The surface this nanobody covers is built from stretches of helix, a short piece of strand and several loops on its target, a glutathione S-transferase domain protein from Actinomycetes. Neighbouring leucines, a tyrosine and several prolines supply nonpolar area, while glutamates and an arginine supply charge. Every structure here is computed, and each verdict on binding is a prediction drawn from the modelled interface, not a measurement.

Target sequence: MAAHHCELLAHICGEAEWLAAQASSAHTPPSLEEVGFIHLSAPRQVHVPANLLYAGRDDLVLLLVEPGRIEAPIRWEQGVPPAADGSLFPHLYGPLPCAAVRGARPYRPGPDGAFAPLEL

Starting nanobody: QVQLQESGGGLVQAGGSLRLSCAASGYTVSGNYNGWYRQAPGKEREFVAAITPNGILQYADSVKGRFTISRDNAKNTVYLQMNSLKPEDTAVYYCAAFVADGDGSWYWGQGTQVTVSS

In silico complex, binder last:
Amino acid sequence: MAAHHCELLAHICGEAEWLAAQASSAHTPPSLEEVGFIHLSAPRQVHVPANLLYAGRDDLVLLLVEPGRIEAPIRWEQGVPPAADGSLFPHLYGPLPCAAVRGARPYRPGPDGAFAPLEL
Amino acid sequence: QVQLQESGGGLVQAGGSLRLSCAASGYTVSGNYNGWYRQAPGKEREFVAAITPNGILQYADSVKGRFTISRDNAKNTVYLQMNSLKPEDTAVYYCAAFVADGDGSWYWGQGTQVTVSS
């Protein structure tokens, strides 16, 4: 039986902030101090907060996160803002270790100004 | 540095109206996400209304047609006009902003009480 892949999660951050995180081995965005968790998304969700919160930004990075490499809890909870369809978002209750980041790619709006869903 | 100050709450009879204001400083309301959330005793904070950075308006289903969010860029202020108020609208109302500098940060006001009596 073939091994099953763990589904990757996504995290939006600034390019400069990701460079800084790599120097310190973990990413600790402001939300961790503010509300106790880091905002993550499923790949099919990530364009929703991008379009709601980050419209007009062209200096973002998508981090591809492997939850199996994280010890801190990930809880699926109501998003901020809540999703219109009622779907939940993953919240990471601790720092994001750089070792859990399996990839990082620029995340830019397309020609229509909208961010696209993450295709894996 | 970022500060949000709500005002305009109070006691109102069912069917009445109130206008909430959120005076913002330390960032520009135009070009950032601004919204209103509310929290009734013993319940989780819930979304009410928002203006996205590109000017799209969003409302919770429970308030559509009754509440209107707007902003005055010259005054750096966000408003929530609440009409046809119901007792279930009773809550502390919070102004919120997502300021998309760096990774982005959420900022919250201290809240203003709205009480709707039968």

Residues are numbered sequentially along each chain, without an antibody numbering scheme, and substitutions always refer to the binder.

At the outset, the binder's Tyr33 in CDR1 lies against target Leu53 and Pro81, framework Phe47 meets target Pro82, and Pro53 in CDR2 rests on target Ala55. From CDR3, Phe98 covers target Leu53 and Tyr54, and Trp106 spans target Leu53, Val80 and Pro81. Between them, the backbones of Ala100 and Gly102 hydrogen-bond to target Arg57, and Asp103 reaches target Cys13, Gly14 and Glu17. Each candidate is made from the working design, the best so far, and compared with it.

The first candidate carries P53A in CDR2, and the modelled interface improves. The proline touched target Ala55, whereas the alanine sits against target Leu53 and forms a backbone-to-backbone hydrogen bond with target Leu52. Proline has no amide hydrogen and restricts the chain's shape, so replacing it plausibly frees the loop to pair with the target's backbone. P53A enters the working design.

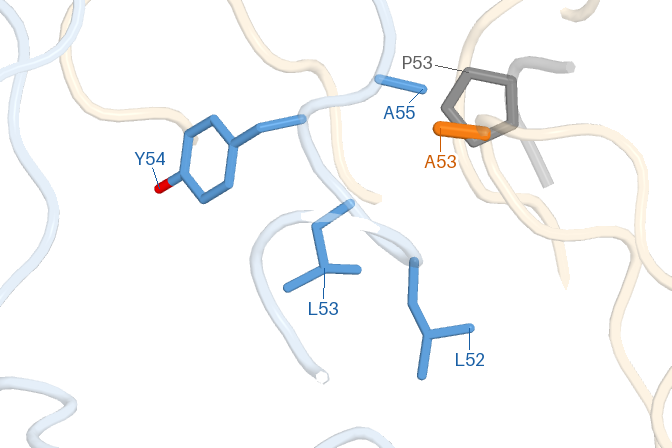
P53A beside target Leu52, Leu53, Tyr54 and Ala55, with the old side chain in gray, the new one in orange and the target's residues in blue. Only one of the repeated predictions is pictured each time, with dashes for its possible hydrogen bonds; the text follows the consensus of the predictions, so the two can differ.

With D103E and W106F together in CDR3, computed binding goes down sharply. Asp103 had hydrogen-bonded to the backbone of target Gly14, close to the like charge of Glu17, and Trp106 had covered target Leu53, Val80 and Pro81. Neither replacement can be placed reliably. A smaller ring may leave that nonpolar patch underfilled, but the substitutions cannot be judged separately. The working design keeps both original residues.

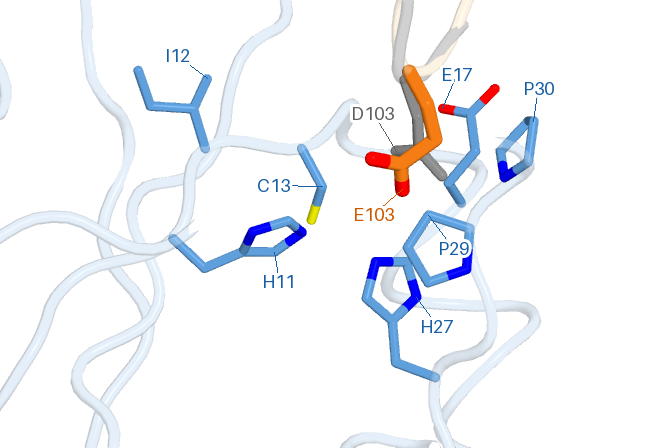
D103E among target Cys13, Glu17, His27, Pro29 and Pro30.

Pairing N54H in CDR2 with F98V in CDR3 makes the modelled interface deteriorate severely. The binder's Asn54 had a hydrogen bond to the backbone of target Asn51, and Phe98 lay over target Leu53 and Tyr54. The model gives no dependable arrangement for the new residues. Valine offers much less surface than phenylalanine, and histidine presents its polar atoms differently from asparagine, so either could contribute. Neither is kept.

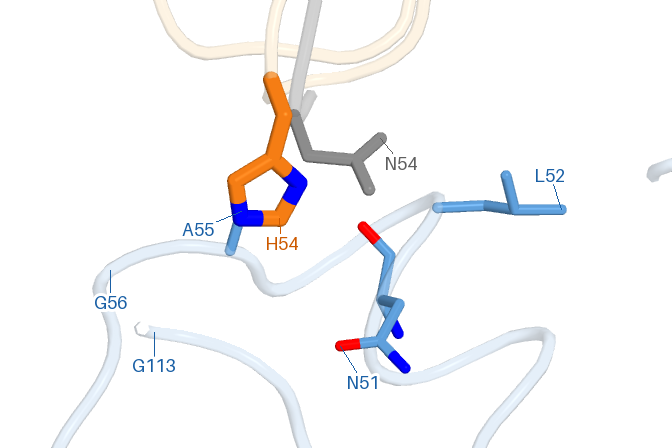
N54H near target Asn51, Leu52 and Ala55, with the variant laid onto the earlier design's pose.

F98K comes next, on its own, and computed binding falls a long way. The aromatic contact with target Leu53 and Tyr54 gives way to a lysine whose position is uncertain. A flexible, charged side chain is probably a poor substitute for a flat ring on this nonpolar surface. Because the substitution is isolated, it shows directly that the prediction is sensitive to position 98, and Phe98 stays.

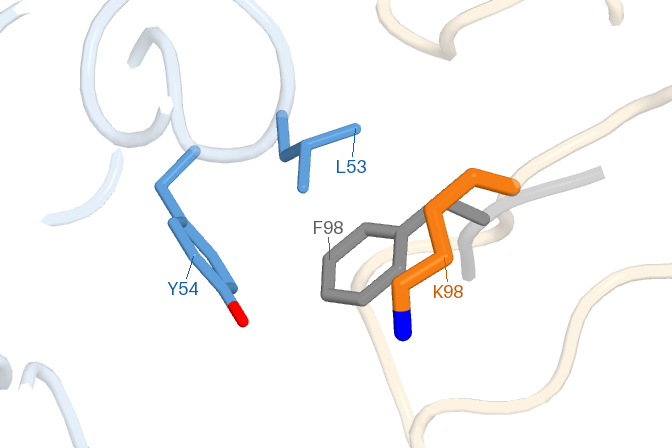
F98K next to target Leu53 and Tyr54.

Substituting G104R in CDR3 causes a large deterioration in the modelled interface. The glycine only grazed target Pro30 and Tyr54. The arginine leans on Tyr54 and forms a salt bridge with target Asp59, but it also brings positive charge close to target Arg57. Meanwhile, the backbones of binder Ala100 and Gly102 lose their hydrogen bonds to Arg57, and Asp103 leaves target Cys13. Accommodating a large side chain seems to disturb the loop more than the salt bridge can repay, and Gly104 remains.

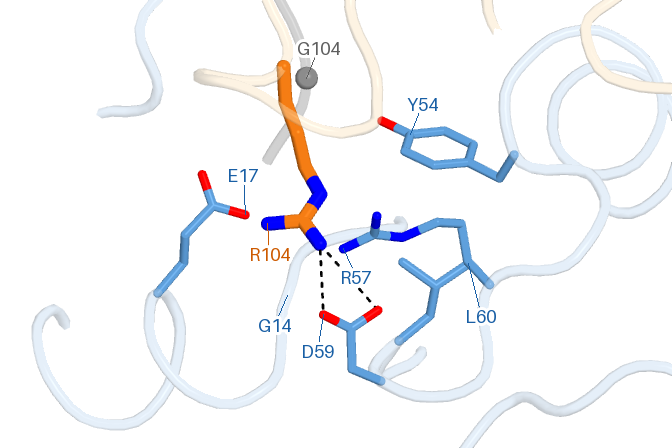
G104R with target Tyr54, Arg57, Asp59 and Leu60.

When F98L is combined with G102P, computed binding goes down steeply. Neither new residue has a trustworthy modelled position. Leucine keeps position 98 hydrophobic but removes the ring that faced target Leu53 and Tyr54, while proline constrains a backbone that had hydrogen-bonded to target Arg57. Both are plausible costs, and their shares are unknown. The pair is set aside.

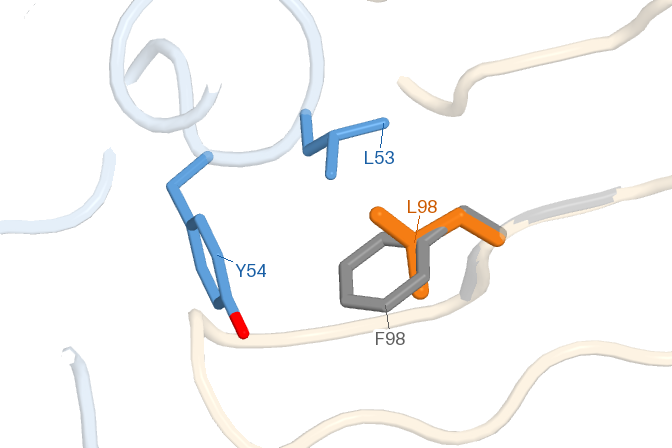
F98L beside target Leu53 and Tyr54, with the variant laid onto the earlier design's pose.

The CDR3 substitutions D103L and S105Y leave the modelled interface much worse. They remove the side chains that hydrogen-bonded to the target's Gly14 backbone and to its Glu34, respectively. Added bulk may crowd the loop near target Pro29 and Pro30, but with no reliable placement of the new residues, the contacts cannot establish a cause. The working design is unchanged.

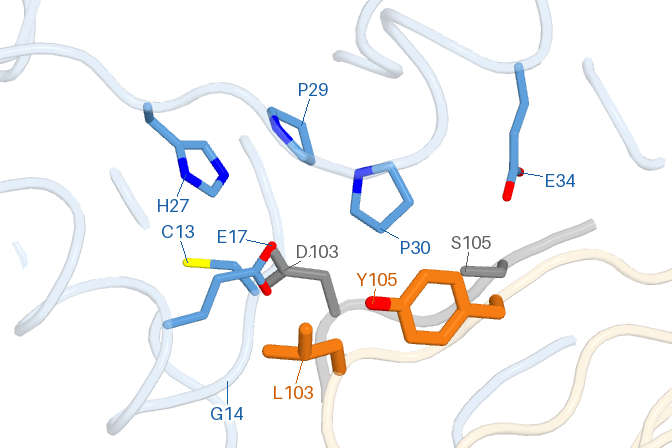
D103L and S105Y near target Gly14, Glu17, Pro29, Pro30 and Glu34.

A candidate with T52A in CDR2 and A100S in CDR3 sends computed binding up. Both positions keep their partners: binder residue 52 still touches target Leu52, and residue 100 still lies against target Tyr54 with its backbone bonded to Arg57. The gains appear elsewhere, as binder Asn54 settles against target Asn51 and binder Gln58 against target Leu52. A smaller residue at 52 may let CDR2 sit more closely, although neither substitution can be credited alone. Both are carried forward.

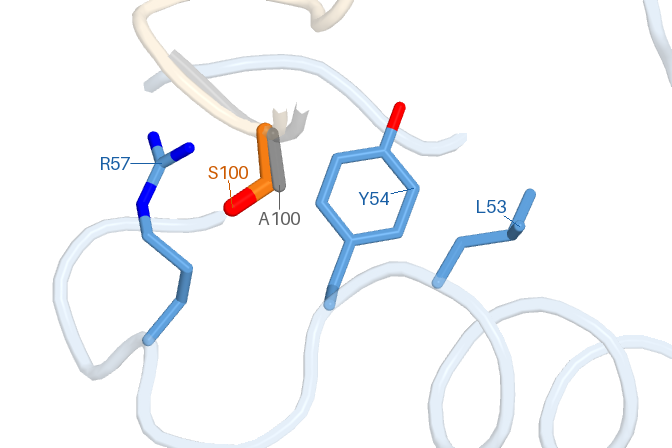
A100S with target Leu53, Tyr54 and Arg57.

D103A, made by itself, leaves computed binding about level. The aspartate touched target Cys13, Glu17, Pro29 and Pro30 and hydrogen-bonded with Gly14 and Tyr54, whereas the alanine retains only contact with Pro30. One reading is that relief from the repulsion with Glu17 offsets what is lost. A residue with many contacts can therefore be replaceable, though with no gain the working design keeps Asp103.

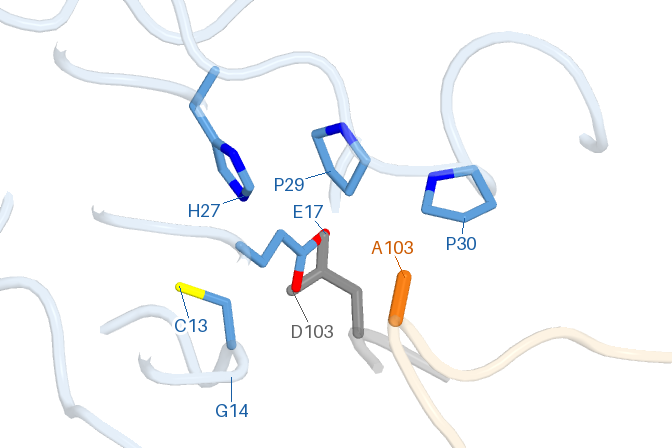
D103A among target Cys13, Gly14, Glu17, Pro29 and Pro30.

Making D103A together with S105A has no clear effect on the modelled interface. Here Ala103 touches target Glu17 and Pro30 and bonds to Glu17 through its backbone. Ala105 gives up the serine's hydrogen bond to target Glu34 and rests on Pro30, while binder Gln58 gains a hydrogen bond to the backbone of target Pro82. The new contacts may balance the lost ones, and the candidate is not adopted.

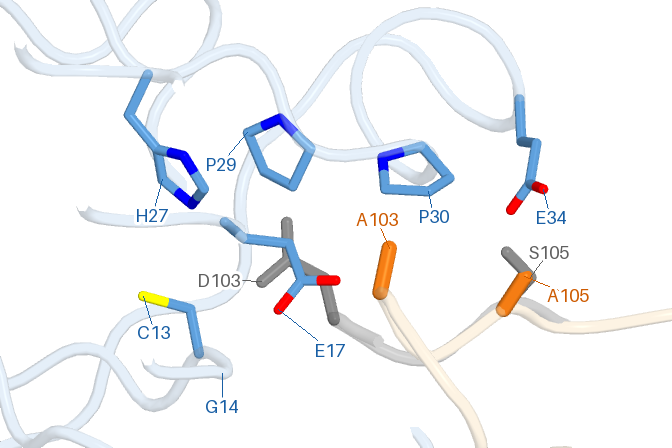
D103A and S105A near target Glu17, Pro29, Pro30 and Glu34.

With S100V, the modelled interface deteriorates. Valine touches target Tyr54 and Arg57, but the backbone hydrogen bond to Arg57 disappears, and binder Asp103 loses contact with target Pro29. Alanine and serine both support that bond, which suggests that the branched side chain shifts the backbone out of position. Ser100 is retained.

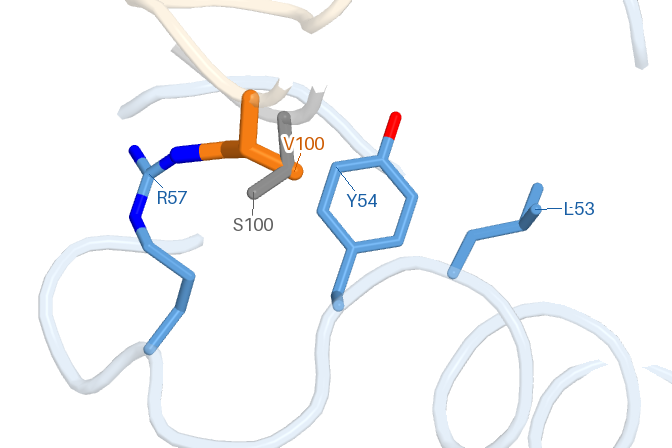
S100V beside target Leu53, Tyr54 and Arg57.

After D101N in CDR3, computed binding holds roughly steady. Aspartate and asparagine alike only brush target Arg57. An acid near an arginine might look useful, but removing the charge costs nothing evident, presumably because the side chains hardly engage. The working design keeps Asp101.

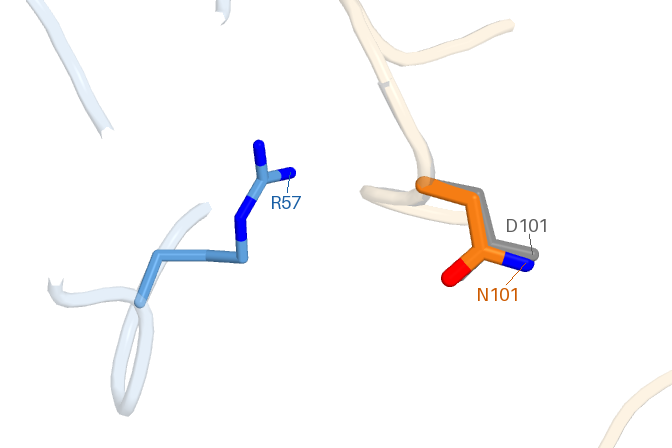
D101N near target Arg57.

G104Y and S105I are introduced together, and computed binding goes down. The tyrosine reaches target Gly14, Tyr54, Arg57, Asp59 and Leu60, hydrogen-bonding to Asp59. The isoleucine trades the bond with target Glu34 for contact with Pro30, and binder Gln58 bonds to the target's Pro82 backbone. However, binder Ser100 and Gly102 lose their backbone bonds to Arg57, and Asp103 leaves target Cys13. These losses echo G104R and point to bulk at 104, though the isoleucine may contribute. Neither is taken up.

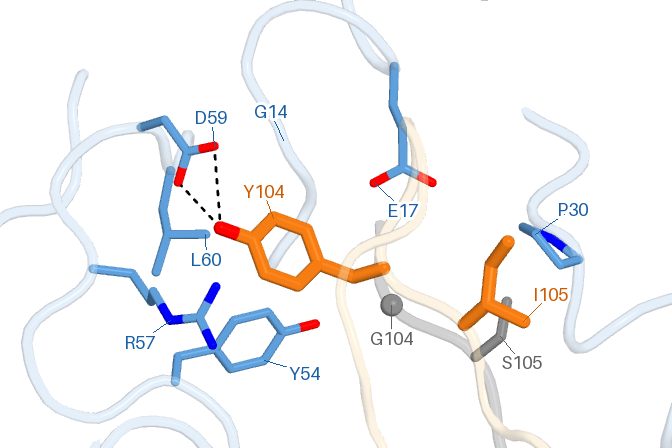
G104Y and S105I with target Gly14, Pro30, Tyr54, Arg57, Asp59 and Leu60.

The single substitution G102A makes the modelled interface worse. The glycine's backbone bonded to target Arg57, but the alanine has no persistent contact with the target. Neighbouring Asp103 also loses its hold on target Cys13, Gly14 and Pro29. This turn of CDR3 may need a backbone shape that glycine adopts more easily than other residues, and Gly102 stays.

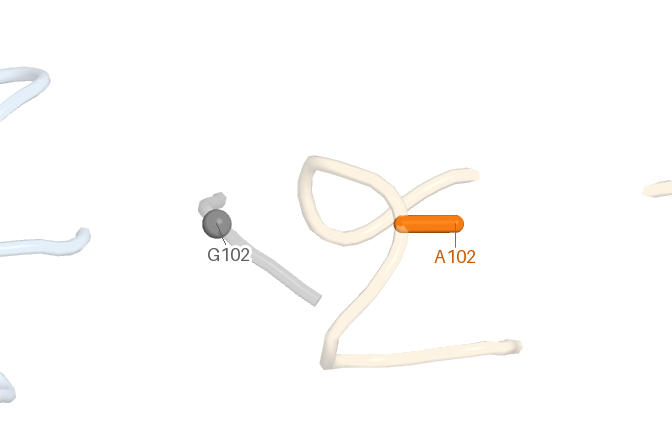
G102A with the previous binder laid onto the new pose and no target residue close enough to be drawn.

Combining D101S with S105A leaves computed binding essentially where it was. Ser101 is as marginal to target Arg57 as the aspartate, and Ala105 merely skims target Pro30 and Glu34. The hydrogen bond from Ser105 to Glu34 is again lost without clear cost, perhaps because water can satisfy the glutamate about as well. The working design stands.

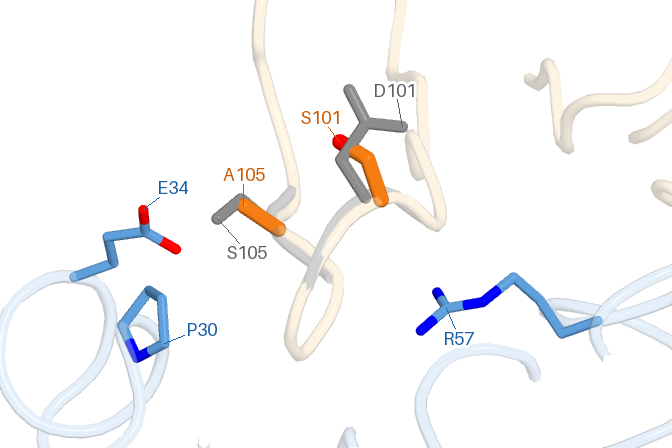
S105A and D101S near target Pro30, Glu34 and Arg57.

On making A53G in CDR2, computed binding goes down. The alanine's contact with target Leu53 and its backbone bond with target Leu52 shrink to a faint touch on Leu52. Binder Asn54 also stops resting against target Asn51, and Ser105 loses its bond to target Glu34. Glycine has the amide hydrogen that proline lacks, so that alone is not enough. Alanine probably adds both a useful methyl group and a steadier backbone, and it is kept.

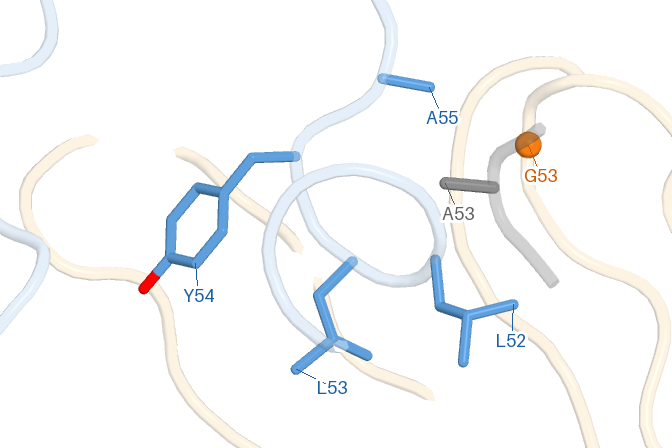
A53G beside target Leu52, Leu53, Tyr54 and Ala55.

For D101H with D103Y, the modelled interface is about as good as before. His101 remains at the fringe of target Arg57. Tyr103 lies against target Glu17, His27, Pro29 and Pro30, giving up the aspartate's hydrogen bonds and its charge repulsion, while binder Ser105 loses its bond to target Glu34. Position 103 evidently has room for a ring, so size alone is unlikely to explain the earlier results with glutamate and leucine, each of which came with another substitution. This pair is not carried forward.

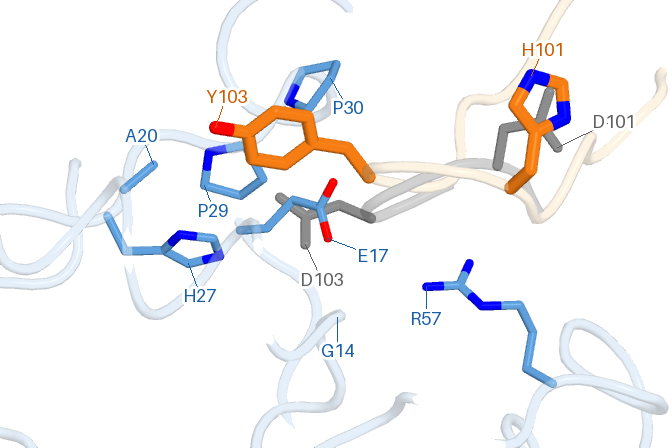
D103Y and D101H with target Glu17, His27, Pro29, Pro30 and Arg57.

Y33M in CDR1 makes the modelled interface deteriorate greatly. Methionine touches the same target residues as tyrosine, Leu53 and Pro81, so the contacts do not explain the drop. A rigid aromatic face may fit the leucine and proline better than a flexible chain does. Tyr33 is retained.

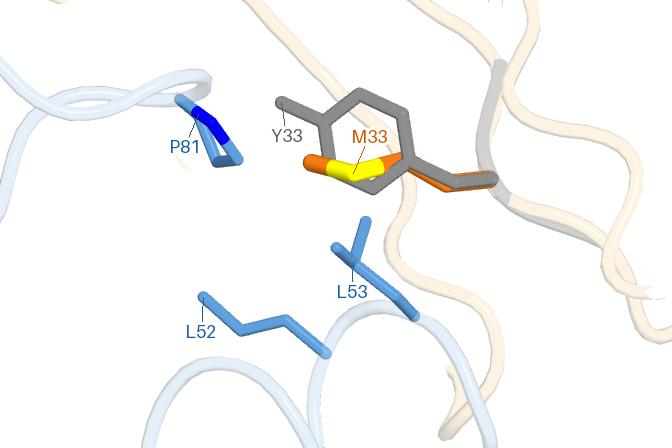
Y33M next to target Leu52, Leu53 and Pro81.

The best design overall carries T52A, P53A and A100S. Its interface is modelled with confidence, and its computed binding is far above that of the starting nanobody.

Final nanobody: QVQLQESGGGLVQAGGSLRLSCAASGYTVSGNYNGWYRQAPGKEREFVAAIAANGILQYADSVKGRFTISRDNAKNTVYLQMNSLKPEDTAVYYCAAFVSDGDGSWYWGQGTQVTVSS

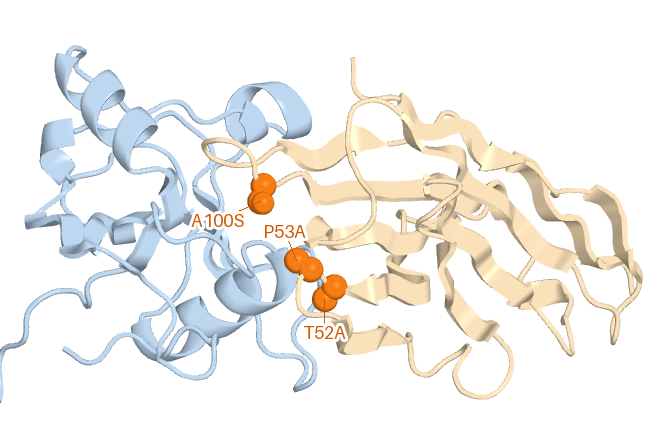
The whole final complex, with the target in pale blue, the binder in pale orange and the side chains changed by T52A, P53A and A100S as orange spheres.

The predictions favor aromatic cover around target Leu53, extending to Tyr54, Val80 and Pro81. Binder Tyr33 and Phe98 have the clearest support, since a nonaromatic replacement at either is very costly on its own. Trp106 belongs to the same cluster but is tested only in a pair, and Phe47, against target Pro82, is untested. Along target Asn51, Leu52 and Leu53, the models favor a closely fitting CDR2, with alanine at binder 53 in preference to proline or glycine. Alanine at 52 is supported only jointly with serine at 100.

Around target Arg57, the predictions favor preserving the backbone hydrogen bonds from CDR3, with serine or alanine at binder 100 and glycine at 102 and 104. Valine at 100, a side chain at 102 and bulk at 104 are best avoided, even when that bulk reaches target Asp59. Binder 101 accepts varied polar residues, 103 accepts aspartate, alanine or tyrosine, and 105 accepts serine or alanine, while larger residues at 105 appear only in poorer pairs. Overall, computed binding favors aromatic rings on the target's nonpolar patch and small residues that let the binder's backbone reach its hydrogen-bond partners.